# Mutating a nanobody against Vibrio ParA

The target is the chromosome partitioning protein ParA from Vibrio, possibly a single domain of it.

Target sequence: MNKSFSVLVGCFLLLGCIPEENENNKIILSEEDRQALESASTTKEQLTYLYQNFEPVLNRDDTLKGVDADENGIRDDIEEFINALMIPENERDFFRQNARYIQTVFDYDYTEGTEIDAEIAYAHAVKYDLVINCLIQLNLDWDDATGSRRMLDALTLNTKLRSQHYASYNKTLDGTAFEILEPTGDDCE

Starting nanobody, numbered sequentially along the chain: QVQLQESGGGLVQPGGSLRLSCAASGFTVGDYSMSWVRQAPGEGREWVSAIRSQGNRKYYADSVKGRFTIARDNVKNTLYLLMDSLKSDDTAVYYCARVRGLIKNLNAIDIWGQGTQVTVSS

The two are predicted to dock like this:
Amino acid sequence: MNKSFSVLVGCFLLLGCIPEENENNKIILSEEDRQALESASTTKEQLTYLYQNFEPVLNRDDTLKGVDADENGIRDDIEEFINALMIPENERDFFRQNARYIQTVFDYDYTEGTEIDAEIAYAHAVKYDLVINCLIQLNLDWDDATGSRRMLDALTLNTKLRSQHYASYNKTLDGTAFEILEPTGDDCE
Amino acid sequence: QVQLQESGGGLVQPGGSLRLSCAASGFTVGDYSMSWVRQAPGEGREWVSAIRSQGNRKYYADSVKGRFTIARDNVKNTLYLLMDSLKSDDTAVYYCARVRGLIKNLNAIDIWGQGTQVTVSS
Repeated sequence: MNKSFSVLVGCFLLLGCIPEENENNKIILSEEDRQALESASTTKEQLTYLYQNFEPVLNRDDTLKGVDADENGIRDDIEEFINALMIPENERDFFRQNARYIQTVFDYDYTEGTEIDAEIAYAHAVKYDLVINCLIQLNLDWDDATGSRRMLDALTLNTKLRSQHYASYNKTLDGTAFEILEPTGDDCE
Repeated sequence: QVQLQESGGGLVQPGGSLRLSCAASGFTVGDYSMSWVRQAPGEGREWVSAIRSQGNRKYYADSVKGRFTIARDNVKNTLYLLMDSLKSDDTAVYYCARVRGLIKNLNAIDIWGQGTQVTVSS
């Protein structure tokens, strides 16, 4: 829980502007933070550090999609974590692509488990194969990239509502045999 | 030490059923794409089925689609292949495999099991 206070009560009403809680929604790296990230040998280690020090930034509202203020398909808090990583930009774009995929799972309610639900779930699930094909296209270290992707997914699925929704999506896919999506060389966004 | 150990093979009549098991140790089976690959006598290895990490995306070779089912039990750290309507062409050694890349690409397999023999009498 963010204990950074309800400044609304304290000092601002008599002085004009109410301070916004936007700093709790941003990752601002100190020099110590930068040195820790620079000394990490893997992206997974960087994400571990960022979570331990900035997890209060994560949106925990009772909504599936959270906040995506610039409408780029990535929840703003998840984008803060991705942007804080000290990695090449093409690798950062891979994580953005995965984040967009996860966000689209929240566009539909799969809980009834109908055949129509399964068809929609299948269409979303094909985007996962593009994410994996992009990973291969970029020749990223498999264990670090897939582990980091799973860590970012866990940060996204950080409430009971979000976790249960994703579980219903996966359950809807249980009876589906997927066709292999062959890499084309244009699998990254 | 990472290890895969298959079991459940045997002799079965055409039209029969078998369940293969693959116990994984030294890693979490749900964190990887996992495959079944078979090798018939005198033949090369043939990809049979795969399941992606973290989810239920399942894939099958055309020759087994509708007859075989891949499954994973993360609690037991075990991969399964449920084989129904077996034919003489299914006679092979069946290998469990851990995949680090494209699931049909056998060169993407970094850990192989020792194999279990399936024989369908004709």

All structures and changes in binding described here are computed predictions, not experimental observations.

## The CDR3 and CDR1 contacts

The first variant carries G101D in the nanobody's CDR3, where glycine only grazes the target's I136 and W142. It is a poorer predicted binder than the starting design. No reliable pose emerges, but a plausible explanation is that a charged side chain fits badly beside these hydrophobic residues.

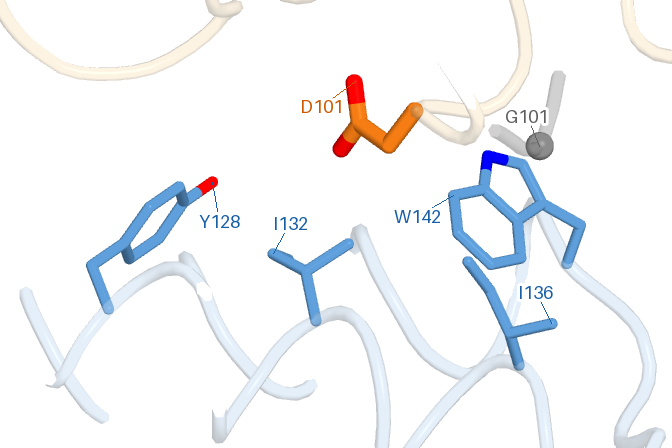
G101D is shown with the old residue in gray, the new one in orange, and target residues Y128, I132, I136 and W142 in blue. Each close-up shows one of several predicted models, with close polar atoms joined by dashes; the text goes by what most predictions agree on, which may be fewer bonds.

In CDR1, D31Y replaces an aspartate that lies against the target's R150, forming a salt bridge and a backbone hydrogen bond. The mutation is predicted to destabilize the complex. The tyrosine's placement is uncertain, though losing the negative charge opposite the arginine is a likely cost.

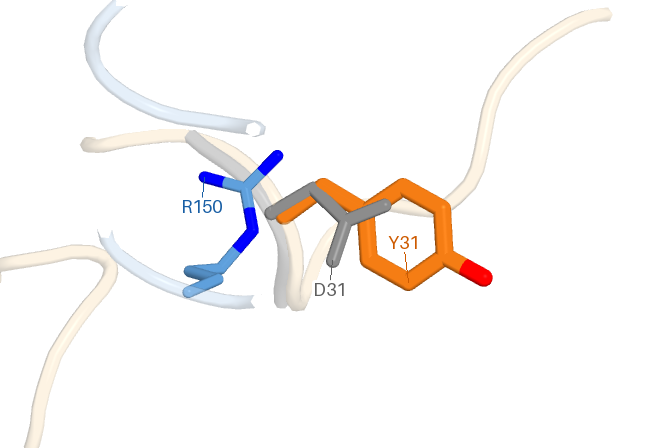
D31Y is overlaid on the earlier design's pose beside target residue R150.

## CDR2 and the helix around target Y128

The nanobody's R57 hydrogen bonds to the target's Y101 and Y169 and rests against its A125, Y128 and F178. Changing it with R57N gives a poorer predicted binder. The model yields no dependable geometry, but asparagine may be too short to reach across this site.

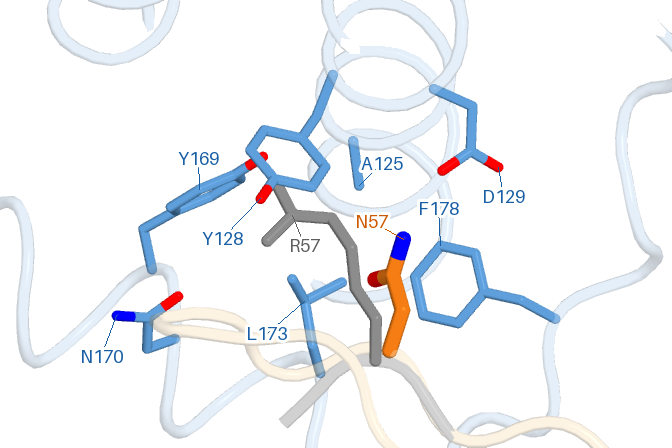
R57N is overlaid on the earlier design's pose among target residues including A125, Y128, Y169 and F178.

Y59W enlarges a ring that hydrogen bonds to the target's D129 and lies along its loop residues F178, E179 and I180. This is predicted to destabilize the complex. The new contacts cannot be assigned with confidence. Tryptophan lacks the hydroxyl, so it probably cannot link helix and loop as tyrosine does.

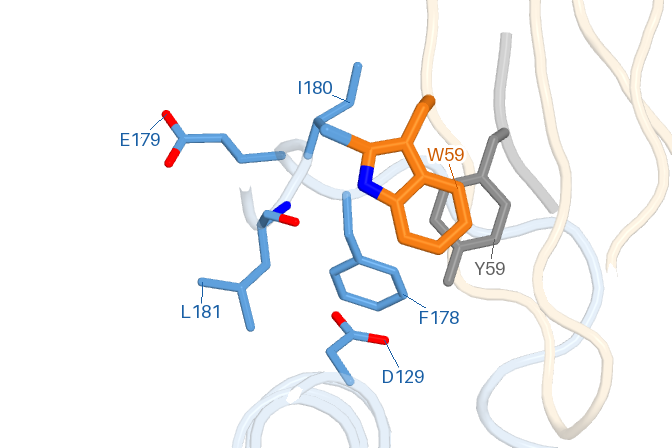
Y59W is shown with target D129 and the stretch from F178 to L181.

R57W puts a broad aromatic group in place of the arginine that reaches the target's Y101 and Y169. The result is a poorer predicted binder, with no well-defined pose. A rigid indole may be unable to follow the path of a slender, flexible polar chain.

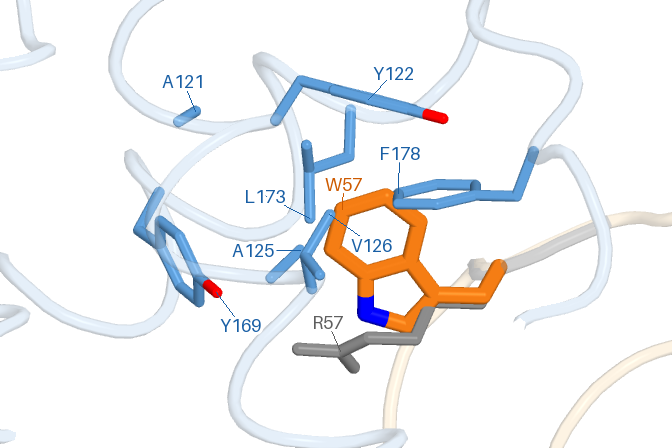
R57W is superimposed on the earlier design's pose near target residues including A125, Y169, L173 and F178.

The nanobody's R52 lies against the target's Y128 and I132 and forms a salt bridge with its D129. Substituting it through R52L is predicted to destabilize the complex. Without a trustworthy pose the reason is tentative: leucine gives up the charge and may offer too little surface in return.

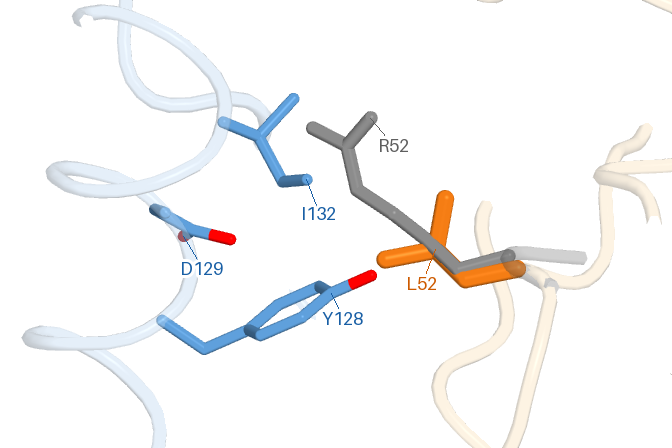
R52L appears with target residues Y128, D129 and I132.

R52Y exchanges the same salt-bridging arginine for an aromatic residue. Predicted binding is essentially unchanged, and the starting sequence remains the best design so far. Tyrosine keeps the contacts with the target's Y128 and I132 but loses the salt bridge. The charge therefore seems dispensable if the replacement covers those residues well enough.

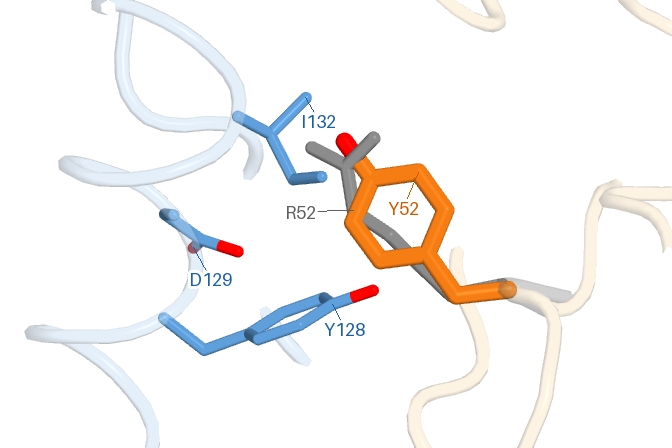
R52Y appears with target residues Y128, D129 and I132.

## Side chains facing target D143 and F178

In CDR3, R100K alters an arginine that leans on the target's W142 and pairs with its D143. This variant is a better predicted binder and becomes the best design so far. Lysine makes the same kinds of contact with the same partners, so the contacts alone do not explain the gain.

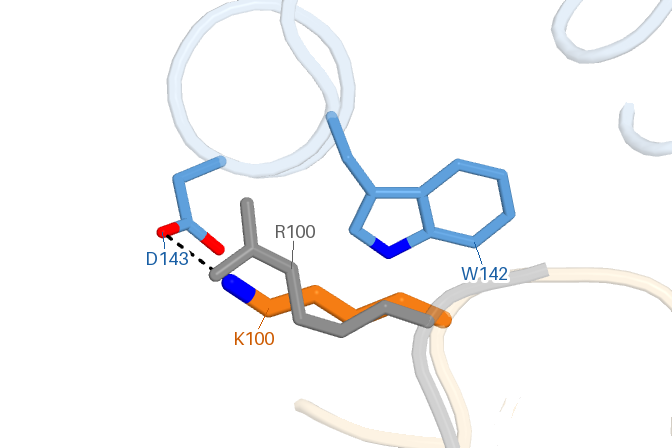
R100K is shown beside target residues W142 and D143.

With K100 carried forward, the next nanobody mutation is R57Q. In this background the arginine hydrogen bonds to the target's Y101 and touches its Y128 and F178. The mutation is predicted to stabilize the complex greatly, and it joins R100K in the best design so far.

Glutamine hydrogen bonds to the target's D129 and to the backbone of its A125, while fitting against A125 and F178. Nearby, the nanobody's N56 gains contact with the target's N170. Since asparagine offers the same amide on a shorter chain and fared worse than arginine, glutamine probably has the reach to put that group where it can form both bonds.

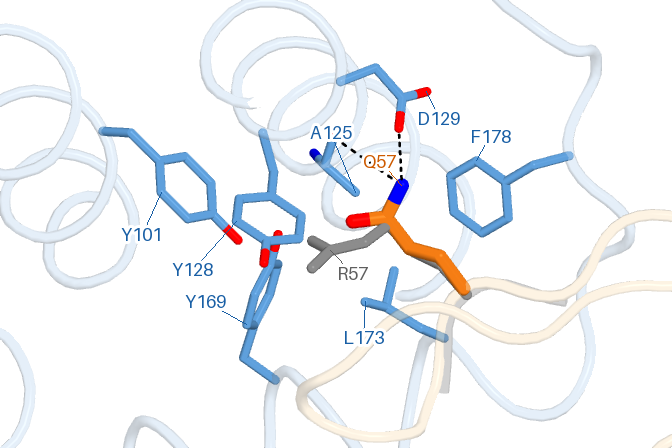
R57Q is shown among target residues including Y101, A125, Y128, D129 and F178.

## CDR2 and CDR1 near target D129, R149 and R150

S53Y replaces a small CDR2 serine that hydrogen bonds to the target's Y128. The variant is a far poorer predicted binder than the best design so far. Tyrosine hydrogen bonds to the target's R149 and lies against both R149 and R150, but the bond to Y128 is lost. The ring may be too bulky here for its new contacts to repay that loss.

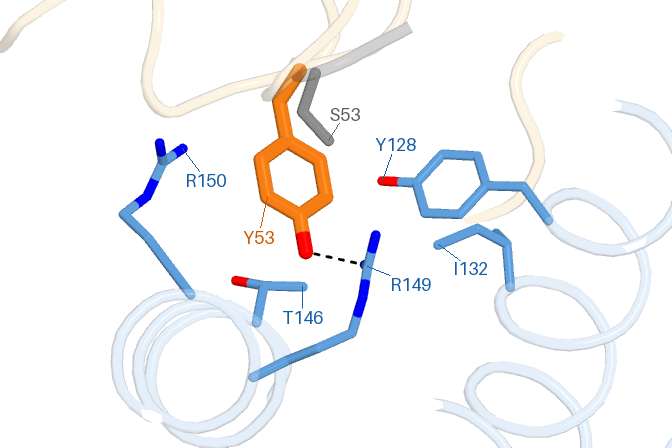
S53Y is drawn with target residues including Y128, R149 and R150.

Q57K puts a positive charge where glutamine bonds to the target's D129 and A125 backbone. It is predicted to destabilize the complex severely. Yet lysine keeps the backbone bond, still touches the target's A125 and F178, and forms a salt bridge with D129. These contacts do not account for the loss. One possibility is that stripping water from the charged amine costs more than the salt bridge returns.

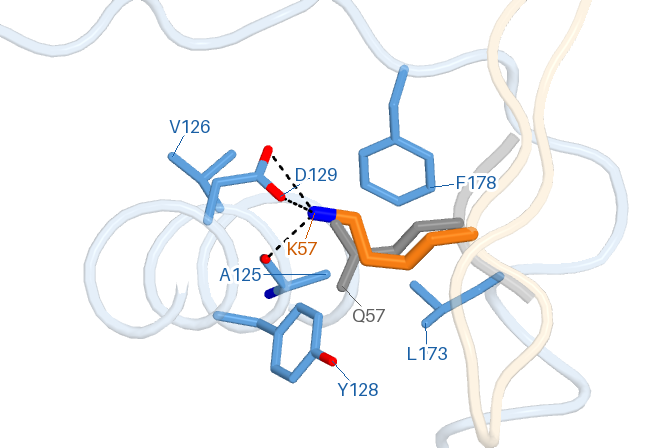
Q57K is drawn with target residues including A125, D129 and F178.

Y59H shrinks the ring that connects the target's D129 with its loop from F178 to I180. A much poorer predicted binder results, and its pose is unresolved. Taken with the tryptophan variant, this suggests that an aromatic ring is not enough, and that tyrosine's length and terminal hydroxyl matter.

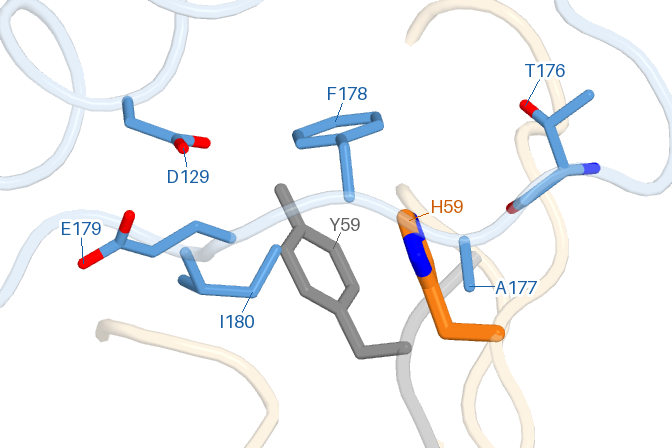
Y59H is shown with target D129 and the stretch from T176 to I180.

D31T substitutes a small, neutral polar residue for the aspartate paired with the target's R150. The change is predicted to destabilize the complex strongly, and no reliable arrangement is found. Threonine and tyrosine differ greatly in size but both lack the negative charge, which points to the salt bridge as the important feature.

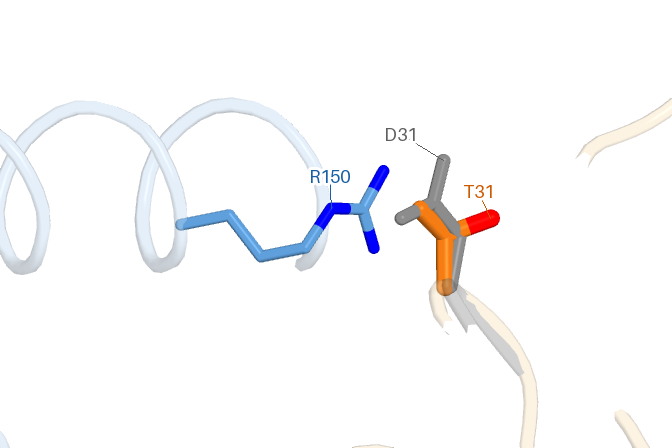
D31T is superimposed on the earlier design's pose beside target residue R150.

## CDR3 and the loop at target P183

L102E introduces a carboxylate where the nanobody's leucine rests on the target's P183. The variant is about as good a predicted binder as the best design so far, which keeps its leucine. Glutamate still touches P183, although it comes close to the like-charged target residue E182. The position may be exposed enough for water to soften that repulsion.

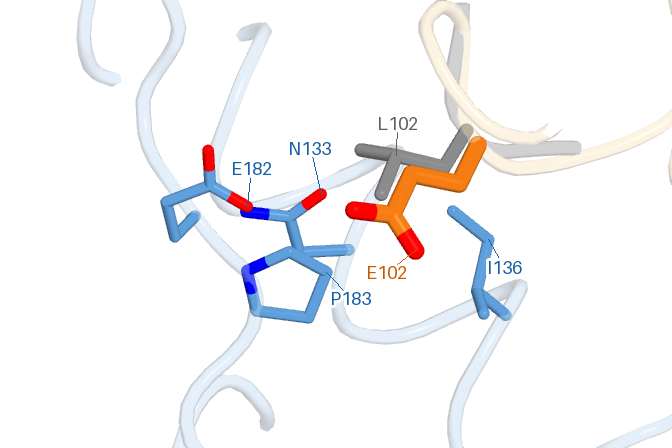
L102E appears with target residues N133, I136, E182 and P183.

## The CDR2 turn between target R149 and D174

S53D places an acid at the serine that hydrogen bonds to the target's Y128. It is predicted to stabilize the complex, and the best design so far now carries it alongside R57Q and R100K. Aspartate preserves the hydrogen bond, sits against Y128 and adds a salt bridge to the target's R149. Unlike tyrosine, it appears compact enough to gain a partner without giving up the original one.

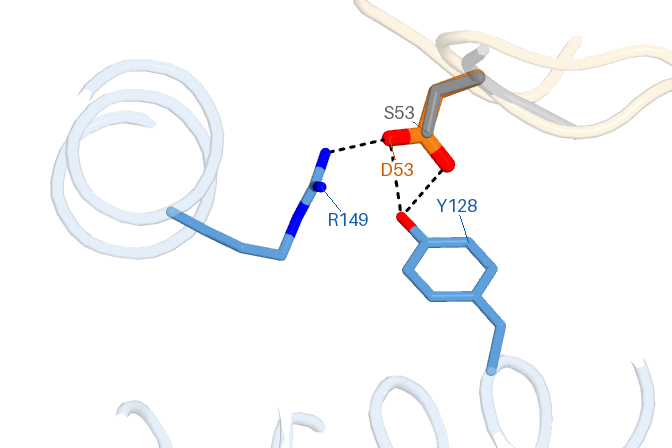
S53D is shown with target residues Y128 and R149.

Q54G removes a nanobody side chain that lies against the target's R150. The predicted stability of the complex hardly changes, and glutamine is retained. Glycine makes only glancing contact with the target's Y166 and N170, suggesting that the glutamine side chain contributes little overall.

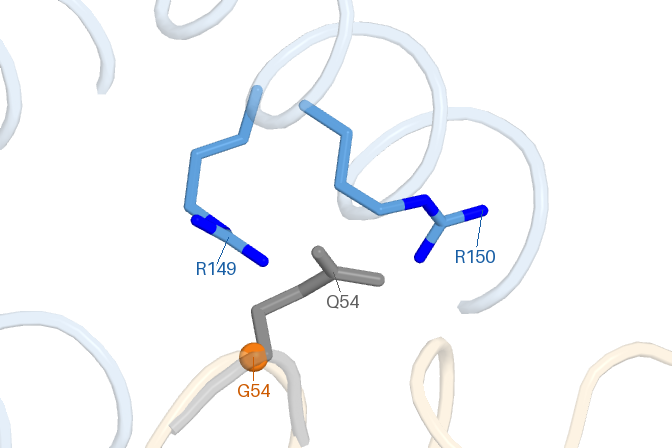
Q54G is shown near target residues R149 and R150.

N56L swaps an amide for a hydrophobic group of similar size. The nanobody's asparagine touches the target's N170, L173 and D174, and hydrogen bonds to N170 through both its backbone and its side chain. The variant is a poorer predicted binder and is set aside. Leucine keeps the bond made by its own backbone and still touches N170 and D174. The likely cost is the lost side-chain bond to the backbone of N170, along with the contact to L173.

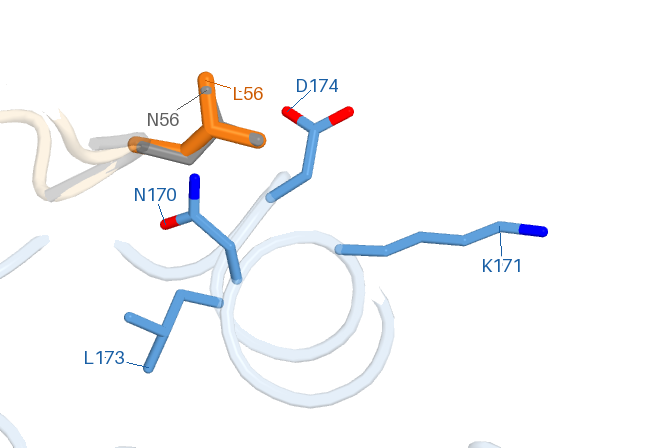
N56L is drawn with target residues N170, K171, L173 and D174.

## The interface as a whole

The best design overall combines S53D, R57Q and R100K. It is a far better predicted binder than the starting nanobody, and its interface is modelled with confidence.

Final sequence: QVQLQESGGGLVQPGGSLRLSCAASGFTVGDYSMSWVRQAPGEGREWVSAIRDQGNQKYYADSVKGRFTIARDNVKNTLYLLMDSLKSDDTAVYYCARVKGLIKNLNAIDIWGQGTQVTVSS

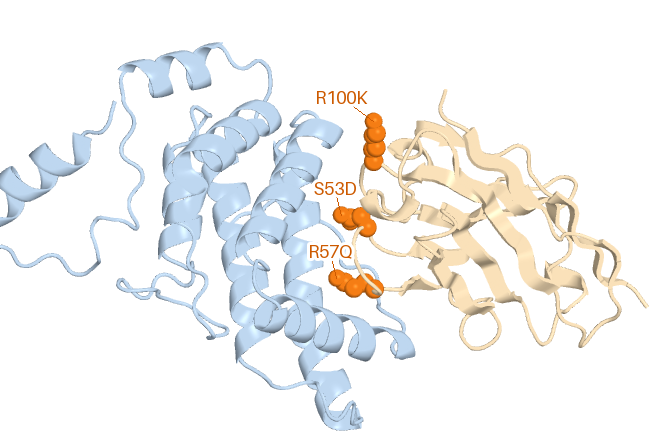
The final complex is shown with the target in pale blue, the nanobody in pale orange, and the side chains introduced by S53D, R57Q and R100K as orange spheres.

The predictions favor an interface centered on CDR2, with polar side chains of closely matched length. Glutamine at nanobody position 57 and tyrosine at 59 each hydrogen bond to the target's D129 while touching its F178. Position 52 suits a large residue, arginine or tyrosine, that covers the target's Y128 and I132. At position 56, asparagine is preferred to leucine, probably for its bond to the target backbone.

Around this center, the predictions favor complementary charges. Aspartates at nanobody positions 31 and 53 meet the target's R150 and R149, respectively, and lysine is preferred to arginine at position 100, opposite the target's D143. Nanobody positions 54 and 102 appear more tolerant, although each was tested with only one substitution.

The changes to avoid, according to the predictions, are removing the acid at nanobody position 31, placing leucine at 52 or a bulky ring at 53, exchanging tyrosine 59 for tryptophan or histidine, and replacing glycine 101 with aspartate. At position 57, shorter, bulkier and positively charged side chains all fall behind glutamine in predicted binding, even when the charge forms a salt bridge.